Engineer: The target is the cell wall hydrolase SleB domain-containing protein from Syntrophobacteraceae.

Target sequence: MVMLSLQELGDAELLARCIYGEARGEGLNGMIAVGHVVMNRYDAGGRYGVGLKGVILKPRQFSCFNSDDPNFKQITQREMVGDLISVCRSVADLLLEMTPGARRKEDPTHGATHYHAASIRPYWAGSSNMTFCVKIGNHLFWKEG

Starting minibinder: QRRRRSASADDVYMLVRFLRLFVAQAKRSKESAEDYTKRFQVLVNMFLRQADEDDDLDDEEKEDLRRELEELVAEAIAELAQRRR

Here is the predicted structure of the unmutated complex.
């Protein structure tokens, strides 16, 4: 099967596939939260990558884009179909239409730039430059200072 | 004496807020009424499944959320009527 180049996707579709690959098992609230984390990184003025694609495709930042990740084959299909990706597209479209100020106002993560499953503790969680924000579903969200 | 709203209820009210934003922005969308209806219906169904399966929501919380959803559905129907011109 010929894999799609992720760089060729439009911003909305790339964001939707990121949300799908990172949060498809977390329900709508988890998808919204992950989408906000991506946009918070995007709104951080280059700290996490240049442009939306630079943020999303930065190596080792979103594991669903690693070729060995279980979601990789699905999210690199030429066309994704189904209710779940449709939901992710609706989330992505809404987030991209909002101004940065509107996103901050509506952000359920309170400005988070990092998250992890509650069942694990990455080395950076609890570091002095990380502030805990909120737990949403099975994920803990943190803001880098 | 009214019970405190559960943490699960707070998560579900976040979803209600998202759905309100989705409906409020519908006026600016150029998509067909058919496509809008399909996308909205998928979101509502996902919301309902999540809310109905939440063991931490009591019956009163579920009924409150149902009433808020009915209001949002009414707003969506009004938007669809405007698009059929």
């Amino acid at each position: 099967m010929v894999m799609l180049s992720l760089q060729e996707l439009g911003d909305a579709e790339l964001l939707a596939r990121c949300i799908y690959g990172e949060a498809r098992g977390e329900g709508l609230n988890g998808m919204i939260a992950v989408g906000h984390v991506v946009m918070n990184r995007y709104d951080a003025g280059g700290r996490y990558g240049v442009g939306l694609k630079g943020v999303i495709l930065k190596p080792r930042q979103f594991s669903c884009f690693n070729s060995d990740d279980p979601n990789f084959k699905q999210i690199t299909q030429r066309e994704m179909v189904g209710d779940l990706i449709s939901v992710c597209r609706s989330v992505a479209d809404l987030l991209l239409e909002m101004t940065p100020g509107a996103r901050r106002k509506e952000d359920p993560t309170h400005g988070a730039t990092h998250y992890h499953a509650a069942s694990i503790r990455p080395y950076w969680a609890g570091s002095s430059n990380m502030t805990f924000c909120v737990k949403i579903g099975n994920h803990l969200f943190w803001k880098e200072g | 004496q009214r019970r405190r709203r559960s943490a699960s209820a707070d998560d579900v009210y976040m979803l209600v807020r998202f759905l309100r934003l989705f409906v409020a922005q519908a006026k600016r969308s150029k998509e067909s009424a058919e496509d809008y209806t399909k996308r909205f219906q998928v979101l509502v169904n996902m919301f309902l499944r999540q809310a109905d399966e939440d063991d931490d929501l009591d019956d009163e919380e579920k009924e409150d959320l149902r009433r808020e959803l009915e209001e949002l559905v009414a707003e969506a129907i009004a938007e669809l009527a405007q698009r059929r011109r």

Analyst: All structures and binding outcomes here are computed predictions, not laboratory measurements.

Engineer: The first round is Leu15Ser/Gln25Trp, in the binder's first helix. Leu15 rests against target Leu28 and Asn29, and Gln25 against target Leu94. Is this variant predicted to bind worse?

Analyst: No, better, so it becomes the current lead. Ser15 hydrogen-bonds to target Asn29, and binder Asp11 gains a backbone hydrogen bond there too. Trp25 spreads across target Asp93, Leu94 and Glu97. Serine probably suits the polar asparagine while the broad ring covers more surface, but neither substitution can be credited alone.

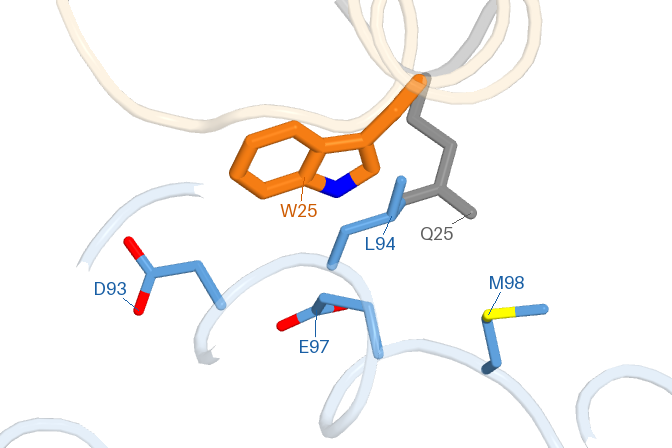
Gln25Trp beside target Asp93, Leu94, Glu97 and Met98, with the old side chain gray, the new one orange and target residues blue. Dashes in these pictures mark polar contacts in a single prediction; the text counts only contacts that most of the models share.

Engineer: Arg84Asp changes a third-helix residue with no lasting target contact. Is the predicted binding stronger or weaker than the current lead's?

Analyst: Stronger, and the substitution is kept. Asp84 also stays clear of the target, although binder Phe22 now reaches target Leu94. The contacts don't explain how this distant charge reversal helps.

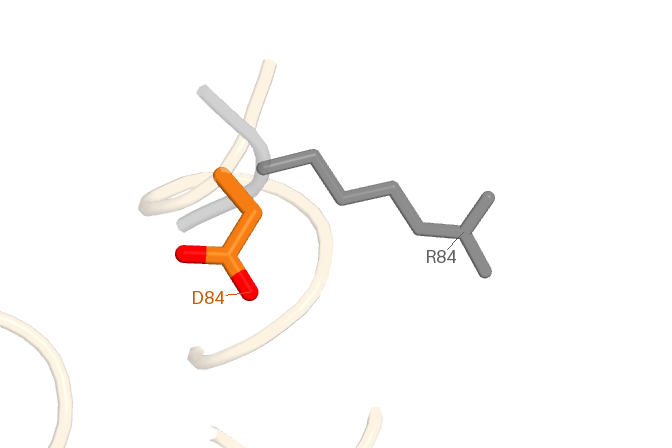
Arg84Asp, with no target residue near enough to show.

Engineer: Next is Phe18Val/Leu43Ile/Met46Leu/Glu70Ala. Phe18 touches target Ile32, Val91 and Leu94. In the second helix, Leu43 meets target Val87 and Ser90, and Met46 meets target Gly27, Met31, Leu84 and Val87. Glu70, in the third, has no regular target partner. How does the variant fare in the predictions?

Analyst: It fares better, and all four carry forward. Val18 contacts target Leu28 and Ile32, Ile43 adds target Leu28, Leu46 keeps only target Val87, and Ala70 stays off the interface. Binder Leu19, Leu21 and Phe22 gain target Leu28, Leu94 and Val91, respectively. Less bulk may let the helices settle against this hydrophobic patch, though this round cannot separate the contributions.

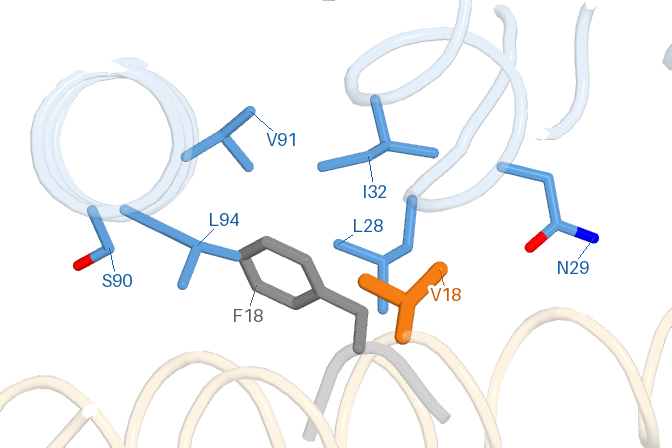
Phe18Val among target Leu28, Asn29, Ile32, Ser90, Val91 and Leu94.

Engineer: Phe40Leu/Ile43Met alters the second helix. Phe40 has no persistent target contact, while Ile43 touches target Leu28, Val87 and Ser90. If built, would it be expected to beat the current lead?

Analyst: Probably not; it is predicted to fall far short. Met43 keeps the same partners, but binder Leu21 loses target Leu94 and binder Trp25 loses target Ala102. Those losses are on the first helix, suggesting a change in how the binder's helices fit together.

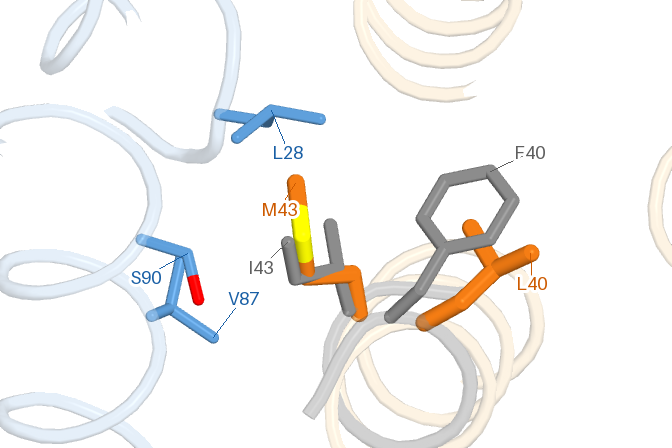
Phe40Leu/Ile43Met with target Leu28, Val87 and Ser90.

Engineer: Binder Phe22 lies against target Ser90, Val91 and Leu94, and binder Gln50 grazes target Gly27. Does Phe22Leu/Gln50Leu hurt predicted binding?

Analyst: Yes, badly, and no reliable bound arrangement emerges. Leucine may fail to fill the space the aromatic ring occupies, although losing the polar Gln50 could also matter.

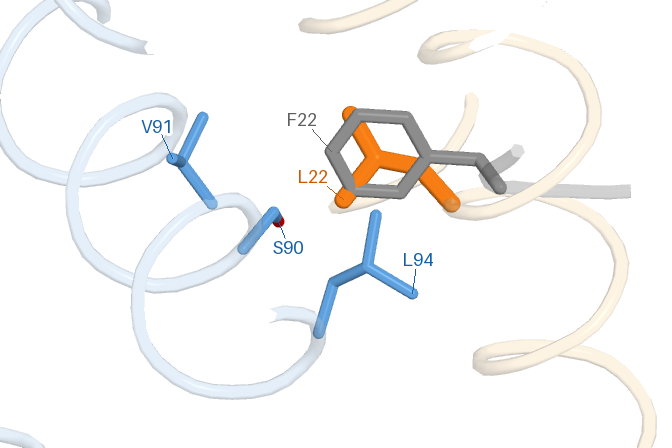
Phe22Leu beside target Ser90, Val91 and Leu94.

Engineer: Now Met14Gln/Lys30Arg/Arg39His/Leu46Val. Met14, in the first helix, touches target Asn29, Pro108 and Ile136, and Lys30 sits in a loop without a stable target partner. Arg39, in the second helix, hydrogen-bonds to the target's Arg89 backbone and Ser90, and forms a salt bridge with its Asp93. Leu46 touches target Val87. Is this variant expected to bind worse?

Analyst: Yes, far worse. The binder shifts, and its Asp11 and Ser15 lose their hydrogen bonds to target Asn29. Gln14 only brushes that asparagine, and Arg30 only brushes target Thr99. His39 rests on target Ser90 and Asp93 without arginine's bonds, while Val46 meets target Asp83 and Val87. Losing polar anchors on both helices is a plausible cause.

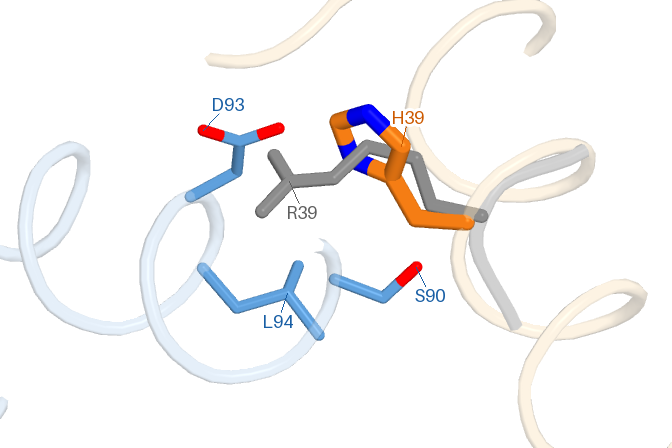
Arg39His near target Ser90, Asp93 and Leu94, with the old binder laid onto the new pose.

Engineer: Gln1Met changes the binder's opening loop, at a residue with no sustained target contact. Is it a stronger or weaker binder in the predictions?

Analyst: Neither, about on par, so the current lead stays. Binder Arg39 adds some packing against target Ser90, but Met1 finds no partner, which probably explains the tie.

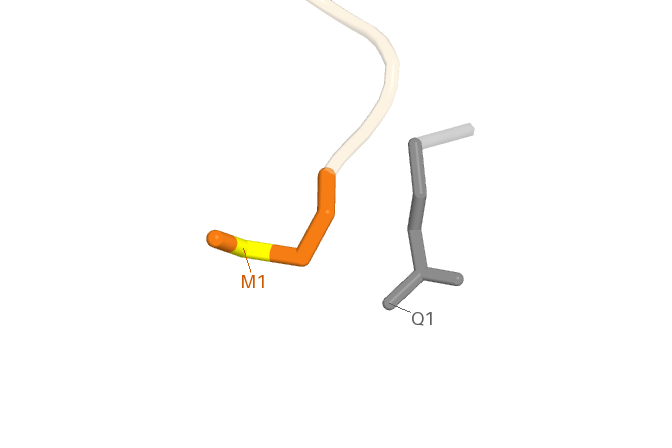
Gln1Met, with the old binder laid onto the new pose and no target residue nearby.

Engineer: Arg39Ala changes only the arginine bonded to target Arg89, Ser90 and Asp93. Briefly, how is it predicted to fare against the current lead?

Analyst: It fares far worse, with no trustworthy placement on the target. Alanine has neither the reach nor the charge for those bonds, which suggests they anchor the second helix.

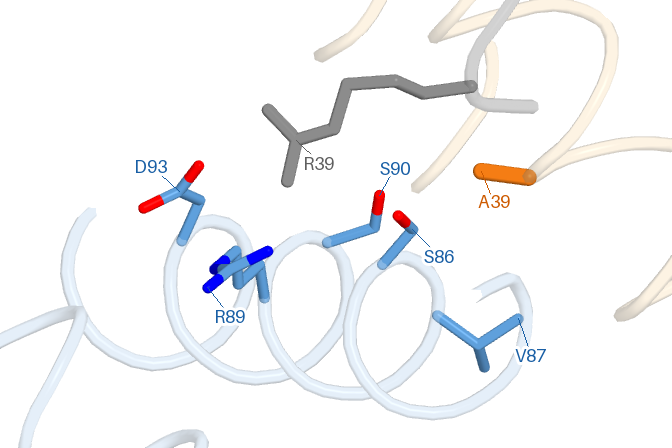
Arg39Ala with target Ser86, Val87, Arg89, Ser90 and Asp93.

Engineer: Val18Phe restores the starting residue where valine now touches target Leu28 and Ile32. Assuming it were built, would it outdo the current lead?

Analyst: Probably not; its modelled binding is weaker. Phe18 reaches target Ile32, Val91 and Leu94, and binder Asp11 and Gln50 gain contacts with target Asn29 and Gly27. However, binder Leu21, Phe22 and Trp25 lose target Leu94, Val91 and Ala102, respectively. The ring seems to crowd out its neighbours, and this single reversal supports valine in its own right.

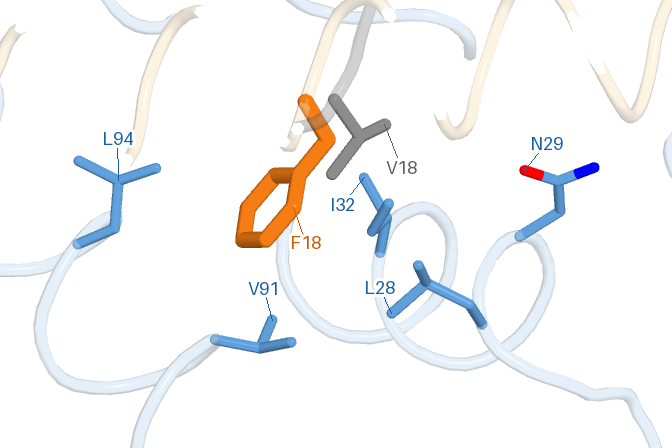
Val18Phe among target Leu28, Asn29, Ile32, Val91 and Leu94.

Engineer: Arg3, in the binder's opening loop, has no consistent target partner. Does Arg3Gln hurt?

Analyst: No, predicted binding is essentially unchanged, and the substitution is not kept. Gln3 also stays off the target, so this charge appears dispensable.

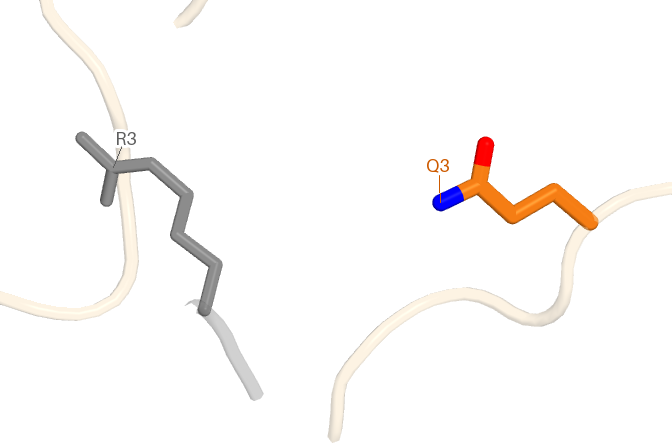
Arg3Gln, with the old binder laid onto the new pose and no target residue within range.

Engineer: Met14Arg/Gln50Gly replaces the methionine against target Asn29, Pro108 and Ile136, and the glutamine skimming target Gly27. Is it predicted to bind worse?

Analyst: Yes, far worse, and no convincing complex appears. Arginine may bring an unwelcome charge against the nonpolar proline and isoleucine, and glycine may loosen the second helix. Either or both could be responsible.

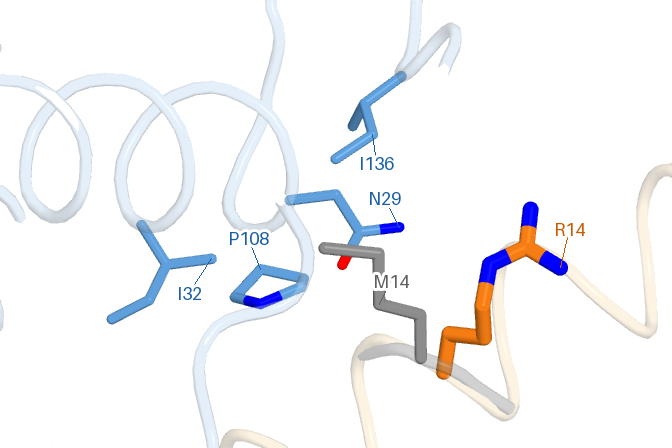
Met14Arg near target Asn29, Ile32, Pro108 and Ile136, with the variant laid onto the earlier design's pose.

Engineer: Leu19Asp changes a first-helix residue that leans on target Leu28. Is the expected binding stronger or weaker than the current lead's?

Analyst: Much weaker, and the binder cannot be placed with confidence. Burying a carboxylate against leucine would strip away its water without supplying a bonding partner, which is the likely problem.

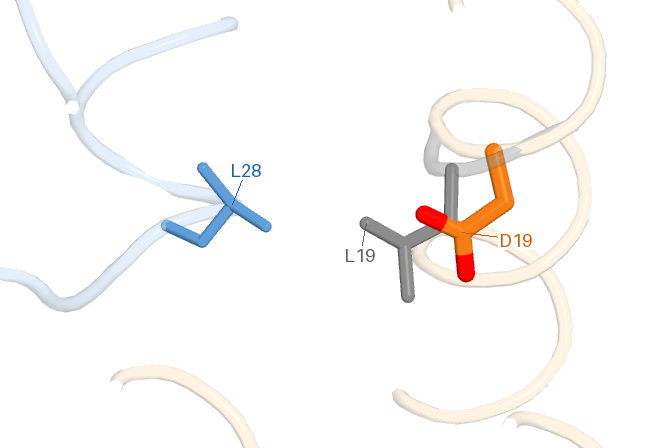
Leu19Asp beside target Leu28.

Engineer: Met14Ala changes just the residue touching target Asn29, Pro108 and Ile136. How does its computed binding compare with the current lead's?

Analyst: It fares worse. Ala14 retains only target Asn29, and binder Asp11 and Ser15 lose their hydrogen bonds to that residue. New packing of binder Ser15 and Arg39 against target Leu28 and Ser90 doesn't compensate. Methionine's long nonpolar chain probably holds this end of the helix in position.

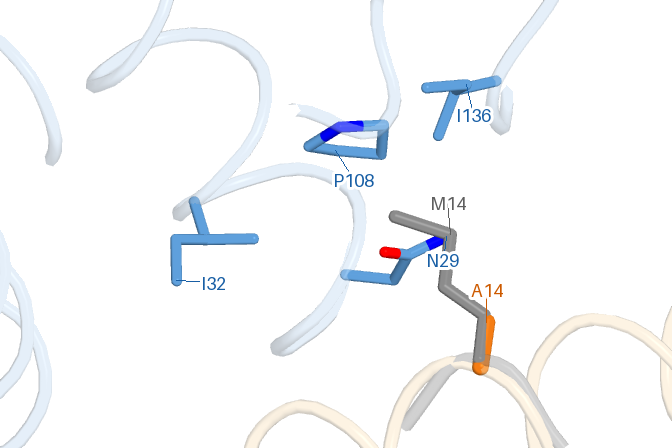
Met14Ala with target Asn29, Ile32, Pro108 and Ile136.

Engineer: Ile43Met now comes alone, at the residue touching target Leu28, Val87 and Ser90. If built, would it beat the current lead?

Analyst: Probably not; they are predicted to be even, so isoleucine stays. Met43 loses target Ser90 but keeps Leu28 and Val87, which seems sufficient. This points to Phe40Leu, alone or in combination, as the trouble in the earlier pair, perhaps because Phe40 supports the binder's fold.

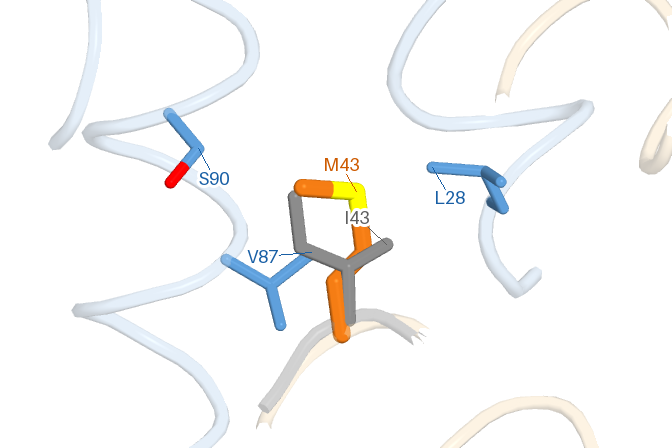
Ile43Met beside target Leu28, Val87 and Ser90.

Engineer: Lys30Ile/Arg39Leu changes the loop lysine, which lacks a firm target contact, and the arginine bonded to target Arg89, Ser90 and Asp93. Does it hurt predicted binding?

Analyst: Yes, severely, leaving no dependable bound structure. Leucine's side chain cannot form hydrogen bonds or a salt bridge. Given the alanine result, that is the likelier cause, though Lys30Ile may contribute.

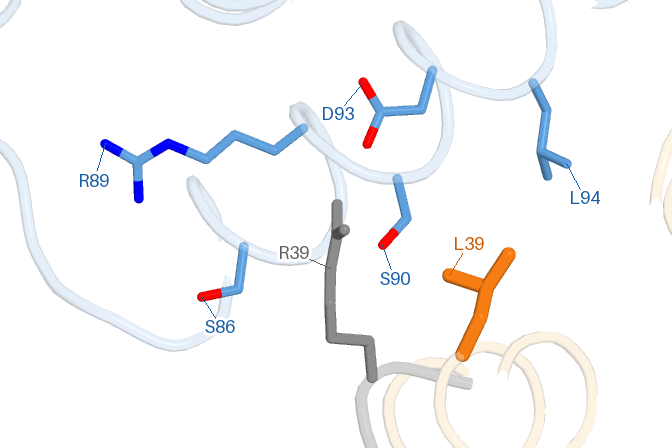
Arg39Leu with target Ser86, Arg89, Ser90, Asp93 and Leu94.

Engineer: Arg39Tyr puts tyrosine in place of that same partner of target Arg89, Ser90 and Asp93. Is it expected to bind worse?

Analyst: Yes, far worse, again without a credible placement. Tyrosine is large and can hydrogen-bond, so size and a hydroxyl seem insufficient. The site probably favors arginine's positive charge, flexible reach and multiple hydrogen-bond donors.

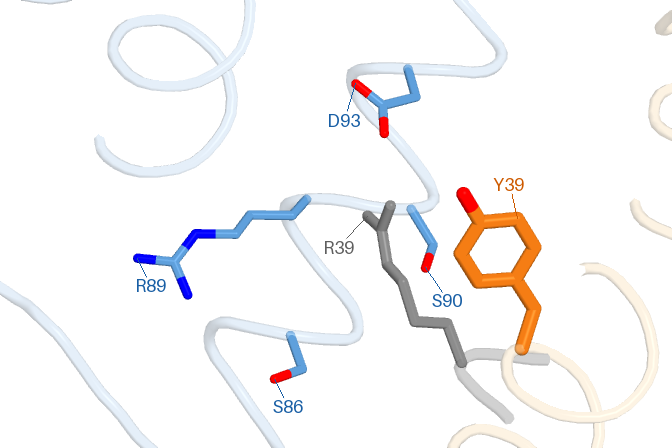
Arg39Tyr with target Ser86, Arg89, Ser90 and Asp93.

Engineer: Which design comes out best overall?

Analyst: The one from the third round, carrying Leu15Ser/Phe18Val/Gln25Trp/Leu43Ile/Met46Leu/Glu70Ala/Arg84Asp. It is predicted to bind far better than the start, with a confidently modelled interface.

Its sequence: QRRRRSASADDVYMSVRVLRLFVAWAKRSKESAEDYTKRFQVIVNLFLRQADEDDDLDDEEKEDLRRELAELVAEAIAELAQRDR

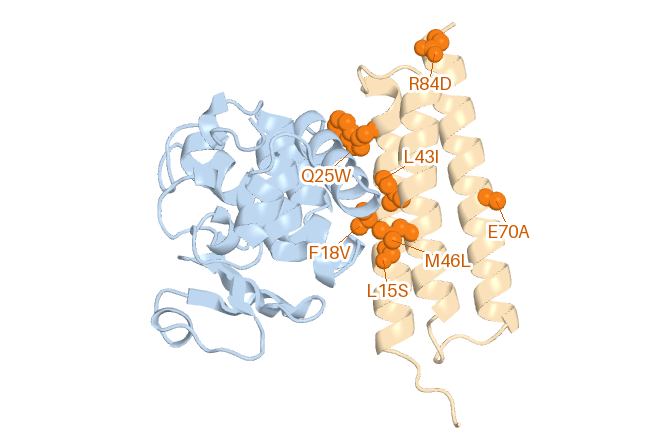
The whole final complex, with the target pale blue, the binder pale orange and side chains that differ from the start as orange spheres.

Engineer: What does this target want from a binder?

Analyst: The predictions favor a closely fitted hydrophobic face with polar anchors. Binder Val18, Leu19, Leu21, Phe22, Ile43 and Leu46 cover target Leu28, Ile32, Val87, Val91 and Leu94. Position 18 does better with compact valine than with phenylalanine, while 43 accepts isoleucine or methionine. At one end, the long, nonpolar Met14 reaches target Pro108 and Ile136. At the other, the broad Trp25 covers target Leu94, Glu97, Met98 and Ala102.

The clearest polar anchor is binder Arg39, facing target Arg89, Ser90 and Asp93. Binder Asp11 and the small, polar Ser15 hydrogen-bond to target Asn29, and binder Arg17 forms a salt bridge with target Glu106, though their separate contributions are untested.

The predictions argue against replacing Arg39, shortening Met14, putting a bulky ring at 18 or placing an acid at 19. They also favor keeping Phe22 and Phe40, although that evidence comes from paired substitutions.